Engineer: The target is L-fucose mutarotase: MIYGALTHPQLLRALAAAGHGSKILLADANYPHTTGVNPRCELVSLNFAPGMLDVIQITEVLKQVCPIEKAEIMVPAPDAEQVEIPIHDEFKALLPDTEFAELSRFDFYDAARSEDVGIIIATGEQRLYGNLLLTVGVRQPGE

The starting minibinder is: SNSEEIAEQLQFAERFRQFLEKLLEKAKEYFKKENAEENGEEDAEFTPEQEEYLREFEQMIAEVAELQAELASG

Co-folded model of the target and the binder:
């Protein structure tokens, strides 16, 4: 289901959360939108089709309009045998100056439910562990 | 203060509007590419499903602009 339009009260809540070092969750196709999110945050549905729009595409645009101060990514359980997560390498290449923090699944859900998360974007990202929780500023640095 | 919060909200709303506008253009580029691969023409009209997705996107942009106007006036 696509929830493409924000309503005015939902926009006000999202904007209020954004005013103080706001977080935006870019959720992959497997993210539990009902239990892994703060019920007050806004869901923006950008998942038209599998792989479109994906998290890399969306992040490329976001970095053009806001500073990205921190990135939090979900990693497999410690007892998972060897797991290469190519999308995380892509995140780091895309955000080479950004601090990254790795969170377990449940720690990631806790971070994503924070009141600091005002907007959740449902993406078409099909790669496993493709969730990206971004802390964004309200000011662009002088570039 | 309340005026500082409104200023921060307006700045973020403008950044978010720019973000949505850039994503709208990406979605259009994706649809044109997909349609060209299926129909051999990059200028093929969008399908009804594609048009609805783009319209919902445009509605989000319009709602952010409306909110910006309300915040600036009050």
């Amino acid at each position: 289901m696509i929830y493409g339009a924000l309503t005015h009260p939902q926009l006000l809540r999202a904007l209020a959360a954004a005013g103080h070092g706001s977080k935006i969750l870019l959720a992959d196709a497997n993210y539990p939108h009902t239990t892994g999110v703060n019920p007050r945050c806004e869901l923006v549905s950008l998942n038209f089709a599998p792989g479109m729009l994906d998290v890399i595409q969306i992040t490329e645009v976001l970095k053009q309009v806001c500073p990205i101060e921190k990135a939090e990514i979900m990693v497999p359980a410690p007892d998972a045998e060897q797991v290469e997560i190519p999308i995380h390498d892509e995140f780091k290449a895309l955000l080479p100056d950004t601090e990254f923090a790795e969170l377990s699944r449940f720690d990631f859900y806790d971070a994503a439910r924070s009141e600091d998360v005002g907007i959740i974007i449902a993406t078409g990202e099909q790669r496993l562990y493709g969730n990206l929780l971004l802390t964004v500023g309200v000011r662009q640095p002088g570039e | 203060s309340n005026s500082e919060e409104i200023a921060e909200q307006l700045q973020f709303a403008e950044r978010f509007r720019q973000f949505l506008e850039k994503l709208l253009e990406k979605a259009k580029e994706y649809f044109k590419k997909e349609n060209a691969e299926e129909n051999g023409e990059e200028d093929a009209e969008f399908t009804p499903e594609q048009e609805e997705y783009l319209r919902e996107f445009e509605q989000m942009i319009a709602e952010v602009a409306e909110l910006q106007a309300e915040l600036a006036s009050g």

Analyst: Every structure here, and every gain, loss or tie, is computed rather than measured.

Engineer: Binder L23 rests against target I58 and V61. If we make L23E, do we lose affinity?

Analyst: Yes, predicted affinity falls sharply, and no reliable pose emerges. Burying a charge against those hydrophobic side chains is probably too costly.

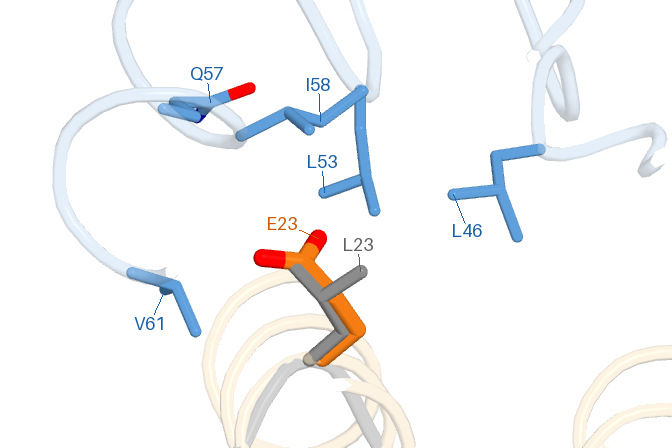
L23E overlaid on the earlier pose near target I58 and V61, with the old side chain gray, the new one orange and target residues blue. Dashes in these pictures mark polar contacts in a single prediction; the text counts only contacts that most of the models share.

Engineer: Binder R15 touches target Q140. Is the binder worse after R15N?

Analyst: No, it is predicted to bind better, and becomes the baseline. N15 contacts target V65 and C66 and hydrogen-bonds to the V65 backbone, which its short amide seems well placed to reach.

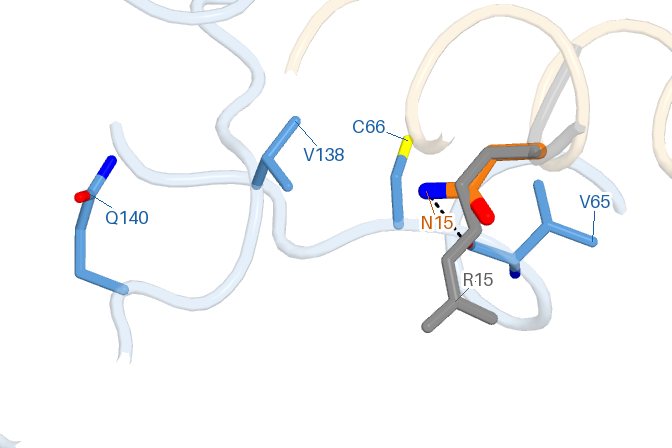
R15N with target V65, C66, V138 and Q140.

Engineer: Binder F31 lies against target F48 and M52. Is F31L an improvement over the baseline?

Analyst: No, it is modelled as on par, so F31 stays. Leucine reaches both partners, suggesting that this contact needs no aromatic ring.

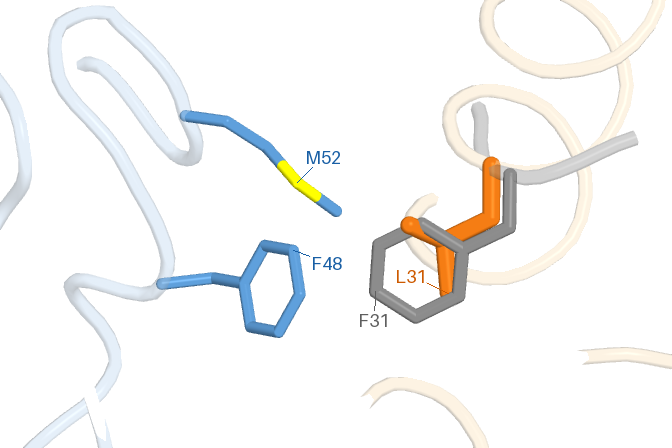
F31L with target F48 and M52.

Engineer: Binder K26 contacts target V61. Does K26I make a better binder?

Analyst: Yes, in the predictions, and it joins the baseline. I26 only grazes target L53 and V61, and some contacts elsewhere disappear, so the contacts don't explain the gain.

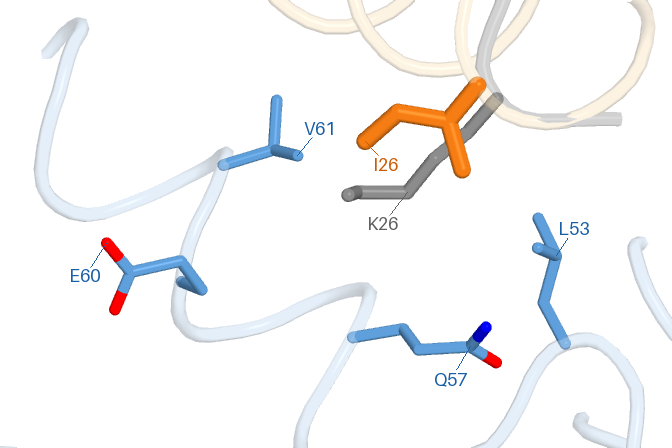
K26I with target L53, Q57, E60 and V61.

Engineer: Binder F19 nestles among target I58, V61, L62 and I121, while binder L67 meets target L11 and L12. Is F19Y+L67Y likely to harm binding?

Analyst: Yes, severe harm is predicted, with no dependable pose. Both replacements bring hydroxyls into hydrophobic surroundings, a plausible penalty, but this trial cannot separate their effects.

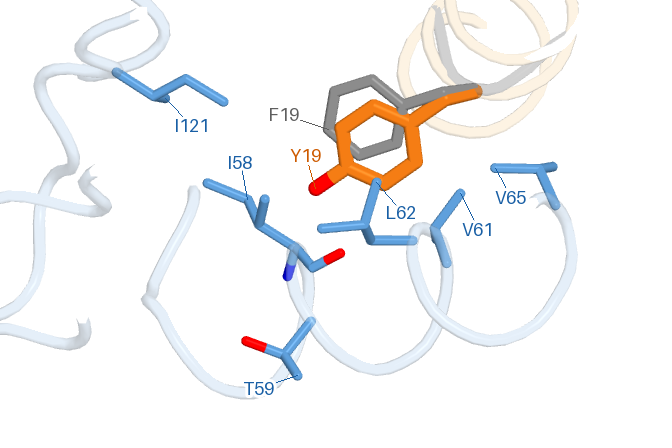
F19Y overlaid on the earlier pose near target I58, V61, L62 and I121.

Engineer: Binder K22 lies along target V61 and V65. Is K22M harmful or helpful?

Analyst: Neither, by the predictions, so K22 stays. Methionine touches target V61 and Q64, perhaps simply standing in for lysine's hydrocarbon stem.

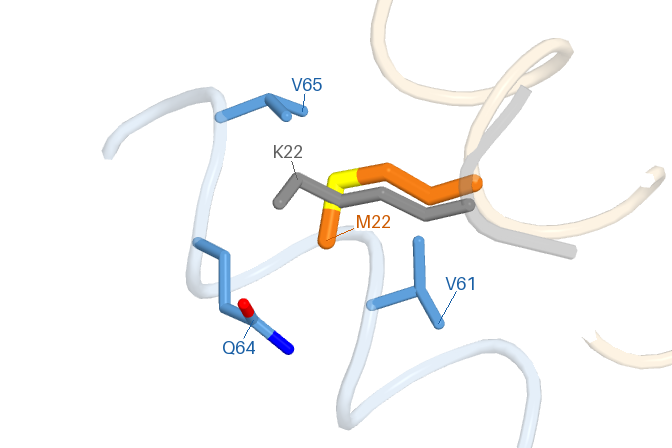
K22M with target V61, Q64 and V65.

Engineer: Binder E70 just brushes target H8. If we make E70Q, do we lose affinity?

Analyst: No, predicted affinity holds, and the baseline is unchanged. Q70 has no lasting target contact, so the charge here seems dispensable.

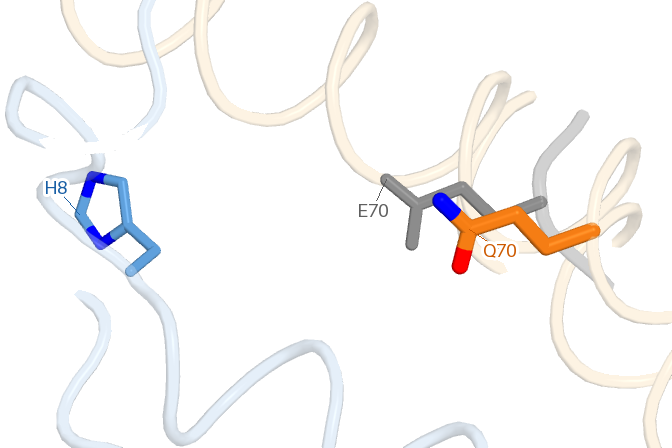
E70Q with target H8.

Engineer: Binder F31 still meets target F48 and M52. Is the binder worse than the baseline after F31I?

Analyst: Yes, it is predicted to bind worse. I31 makes no stable contact, the pose shifts, and binder Y53 loses its packing and backbone hydrogen bond with target L46. Since leucine is tolerated, shape probably matters: isoleucine branches closer to the backbone and may fit this patch poorly.

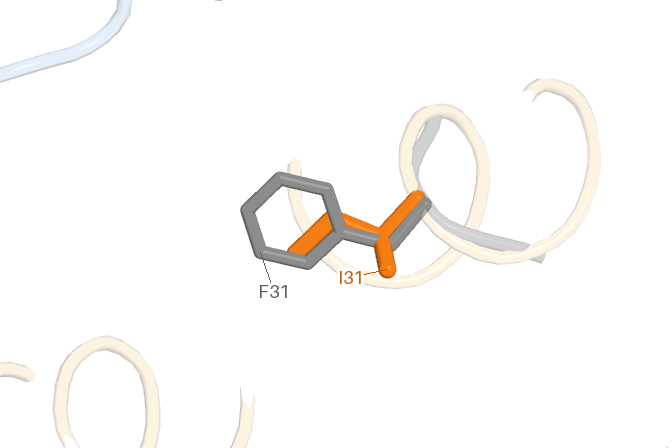
F31I, with the old binder overlaid on the new pose.

Engineer: Binder A13 touches target L15, and binder F31 has those same partners. Is A13M+F31Y an improvement?

Analyst: No, it is a large predicted step backward. M13 still touches target L15, but Y31 only skims target F48. The pose shifts, and binder Y53 again lets go of target L46. That resemblance to F31I casts suspicion on the tyrosine, though methionine's bulk could also be responsible.

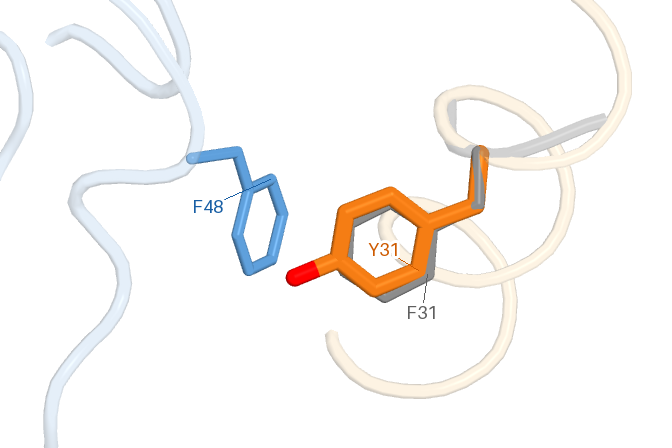
F31Y near target F48, with the old binder overlaid on the new pose.

Engineer: Binder F16 sits against target I119. Does F16Y make a better binder?

Analyst: No, a far worse one is predicted. Y16 meets target L11 instead, and binder Q11 and F12 lose target V138. The hydroxyl may be unwelcome in this nonpolar site.

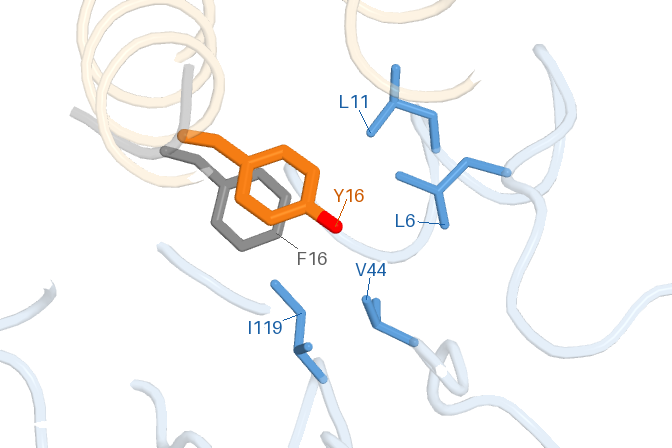
F16Y with target L6, L11, V44 and I119.

Engineer: Is F16A, which removes that ring from beside target I119, likely to be harmful?

Analyst: Yes, it is expected to be very harmful. A16 scarcely reaches target L12, the pose shifts, and the same contacts with target V138 vanish. Together, these replacements suggest that the site needs bulk without polarity.

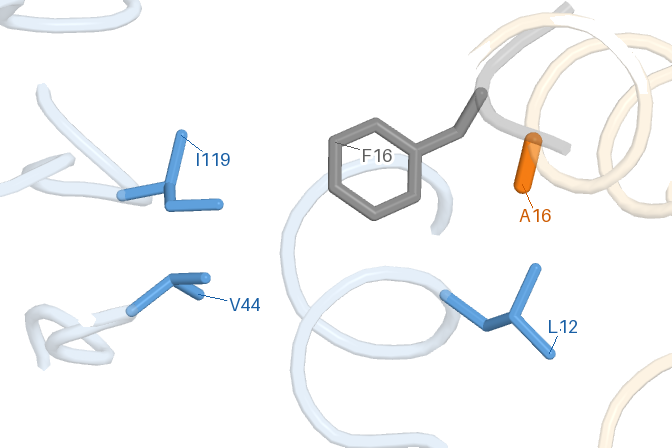
F16A with target L12, V44 and I119.

Engineer: Back at binder E70, with its faint contact to target H8, is E70S harmful or helpful?

Analyst: Apparently neither, as modelled, so E70 stays. Like glutamine, serine finds no steady partner, consistent with a position at the interface's fringe.

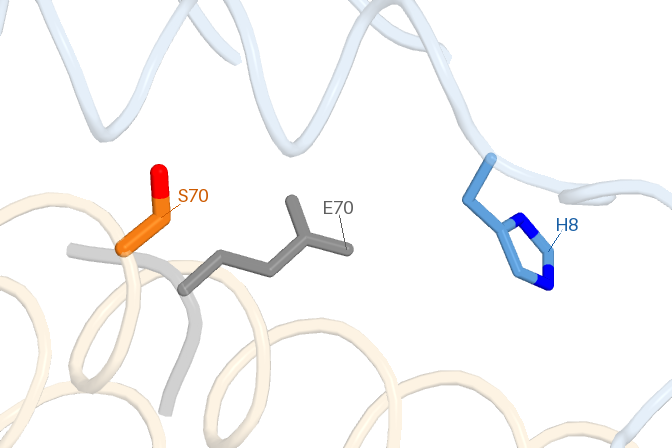
E70S with target H8.

Engineer: Binder L23 now touches target L53, I58 and V61. If we make L23H, do we lose affinity?

Analyst: Yes, computed affinity drops steeply, and the binder cannot be placed with confidence. Histidine and glutamate both fare badly here, suggesting that this patch rejects polar groups generally.

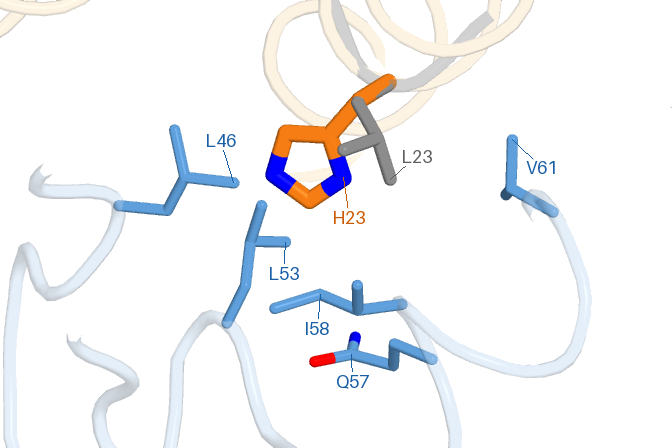
L23H overlaid on the earlier pose near target L53, I58 and V61.

Engineer: Binder E63 lightly touches target L6, T7 and H8, and binder V64 grazes target L11. Is the binder worse after E63D+V64I?

Analyst: No, it is predicted to bind better, and both replacements enter the baseline. D63 hydrogen-bonds to target H8 and contacts L12, while I64 reaches target L15. Binder E8 also gains target G19, H20 and V138. A shorter acid and a larger hydrophobe may fit more snugly, but neither can be credited alone.

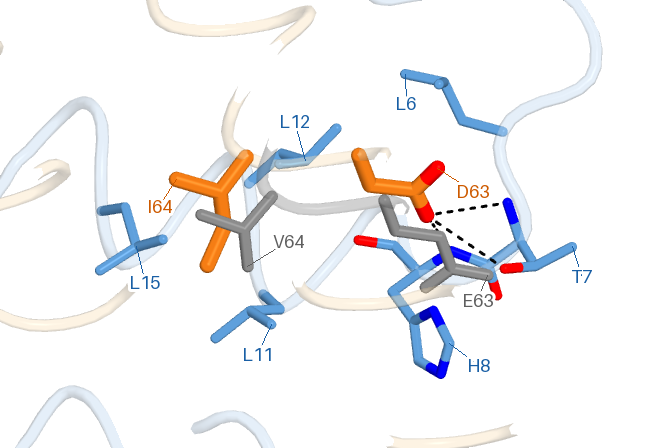
E63D+V64I with target H8, L11, L12 and L15.

Engineer: Binder Y30 touches target M52, binder E34 has no steady partner, and binder Q50 touches target F48. Is Y30E+E34R+Q50E an improvement over the baseline?

Analyst: Yes, a predicted improvement, and all three are kept. E30 retains target M52 and hydrogen-bonds to target Q57, R34 also reaches M52, and E50 stays on target F48. The added bond and packing may help, although the individual contributions are unresolved.

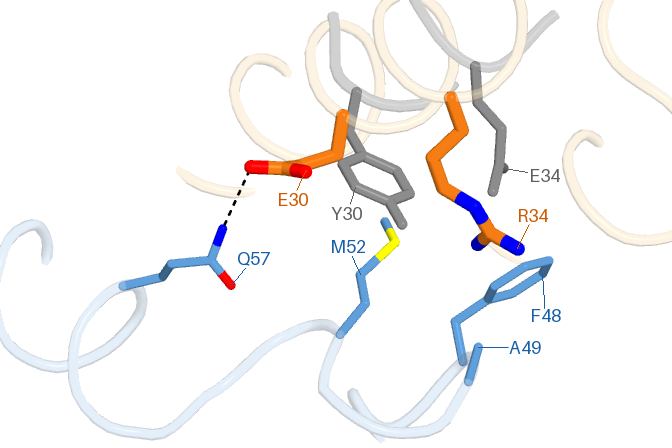
Y30E+E34R with target F48, A49, M52 and Q57.

Engineer: Binder N15 hydrogen-bonds to the backbone of target V65 and R139 and touches C66. Binder F19 sits among target I58, V61, L62 and I121. Does N15D+F19Y make a better binder?

Analyst: No, a much worse one is predicted, in a different pose. There, D15 forms a salt bridge with target R139, while Y19 moves to the target's N-terminal stretch, L12 and V65. Aspartate lacks asparagine's side-chain hydrogen-bond donor, and tyrosine may not suit the original hydrophobic pocket. Either could drive the loss.

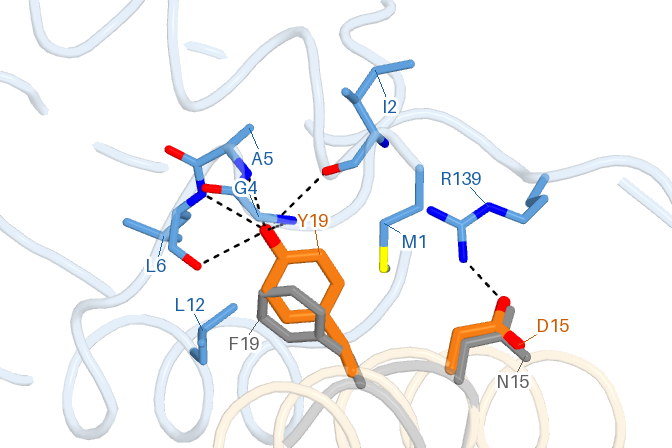
N15D+F19Y near target M1, L6, L12 and R139, with the old binder overlaid on the new pose.

Engineer: Which design is best overall?

Analyst: The one carrying R15N+K26I+Y30E+E34R+Q50E+E63D+V64I. It is predicted to bind far better than the start, with a confidently modelled interface. Its sequence is: SNSEEIAEQLQFAENFRQFLEKLLEIAKEEFKKRNAEENGEEDAEFTPEEEEYLREFEQMIADIAELQAELASG

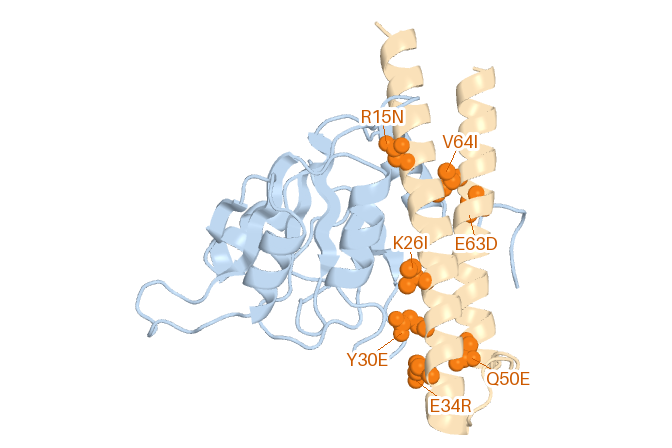
The final complex, with the target pale blue, the binder pale orange and side chains that differ from the start as orange spheres.

Engineer: What does this target want from a binder?

Analyst: The predictions favor a hydrophobic core on the binder's first helix: F16 against target L15 and I119, and F19 and L23 against target I58 and V61. Binder position 31 suits phenylalanine or leucine against target F48 and M52. Binder F12, Y53, F57 and M60 also pack against the target, though no trial tests them.

Around that core, they favor hydrogen bonds from binder N15 to the target backbone, binder D63 to target H8, and binder E30 to target Q57, along with binder I26, I64, R34 and E50. Of these, only N15 and I26 are tested singly. Binder position 22 tolerates methionine, and position 70 accepts glutamine or serine.

They disfavor polar residues at binder position 23, alanine or tyrosine at 16, and isoleucine at 31. Tyrosine at 19 or 31 is also suspect, although it appears only alongside other replacements.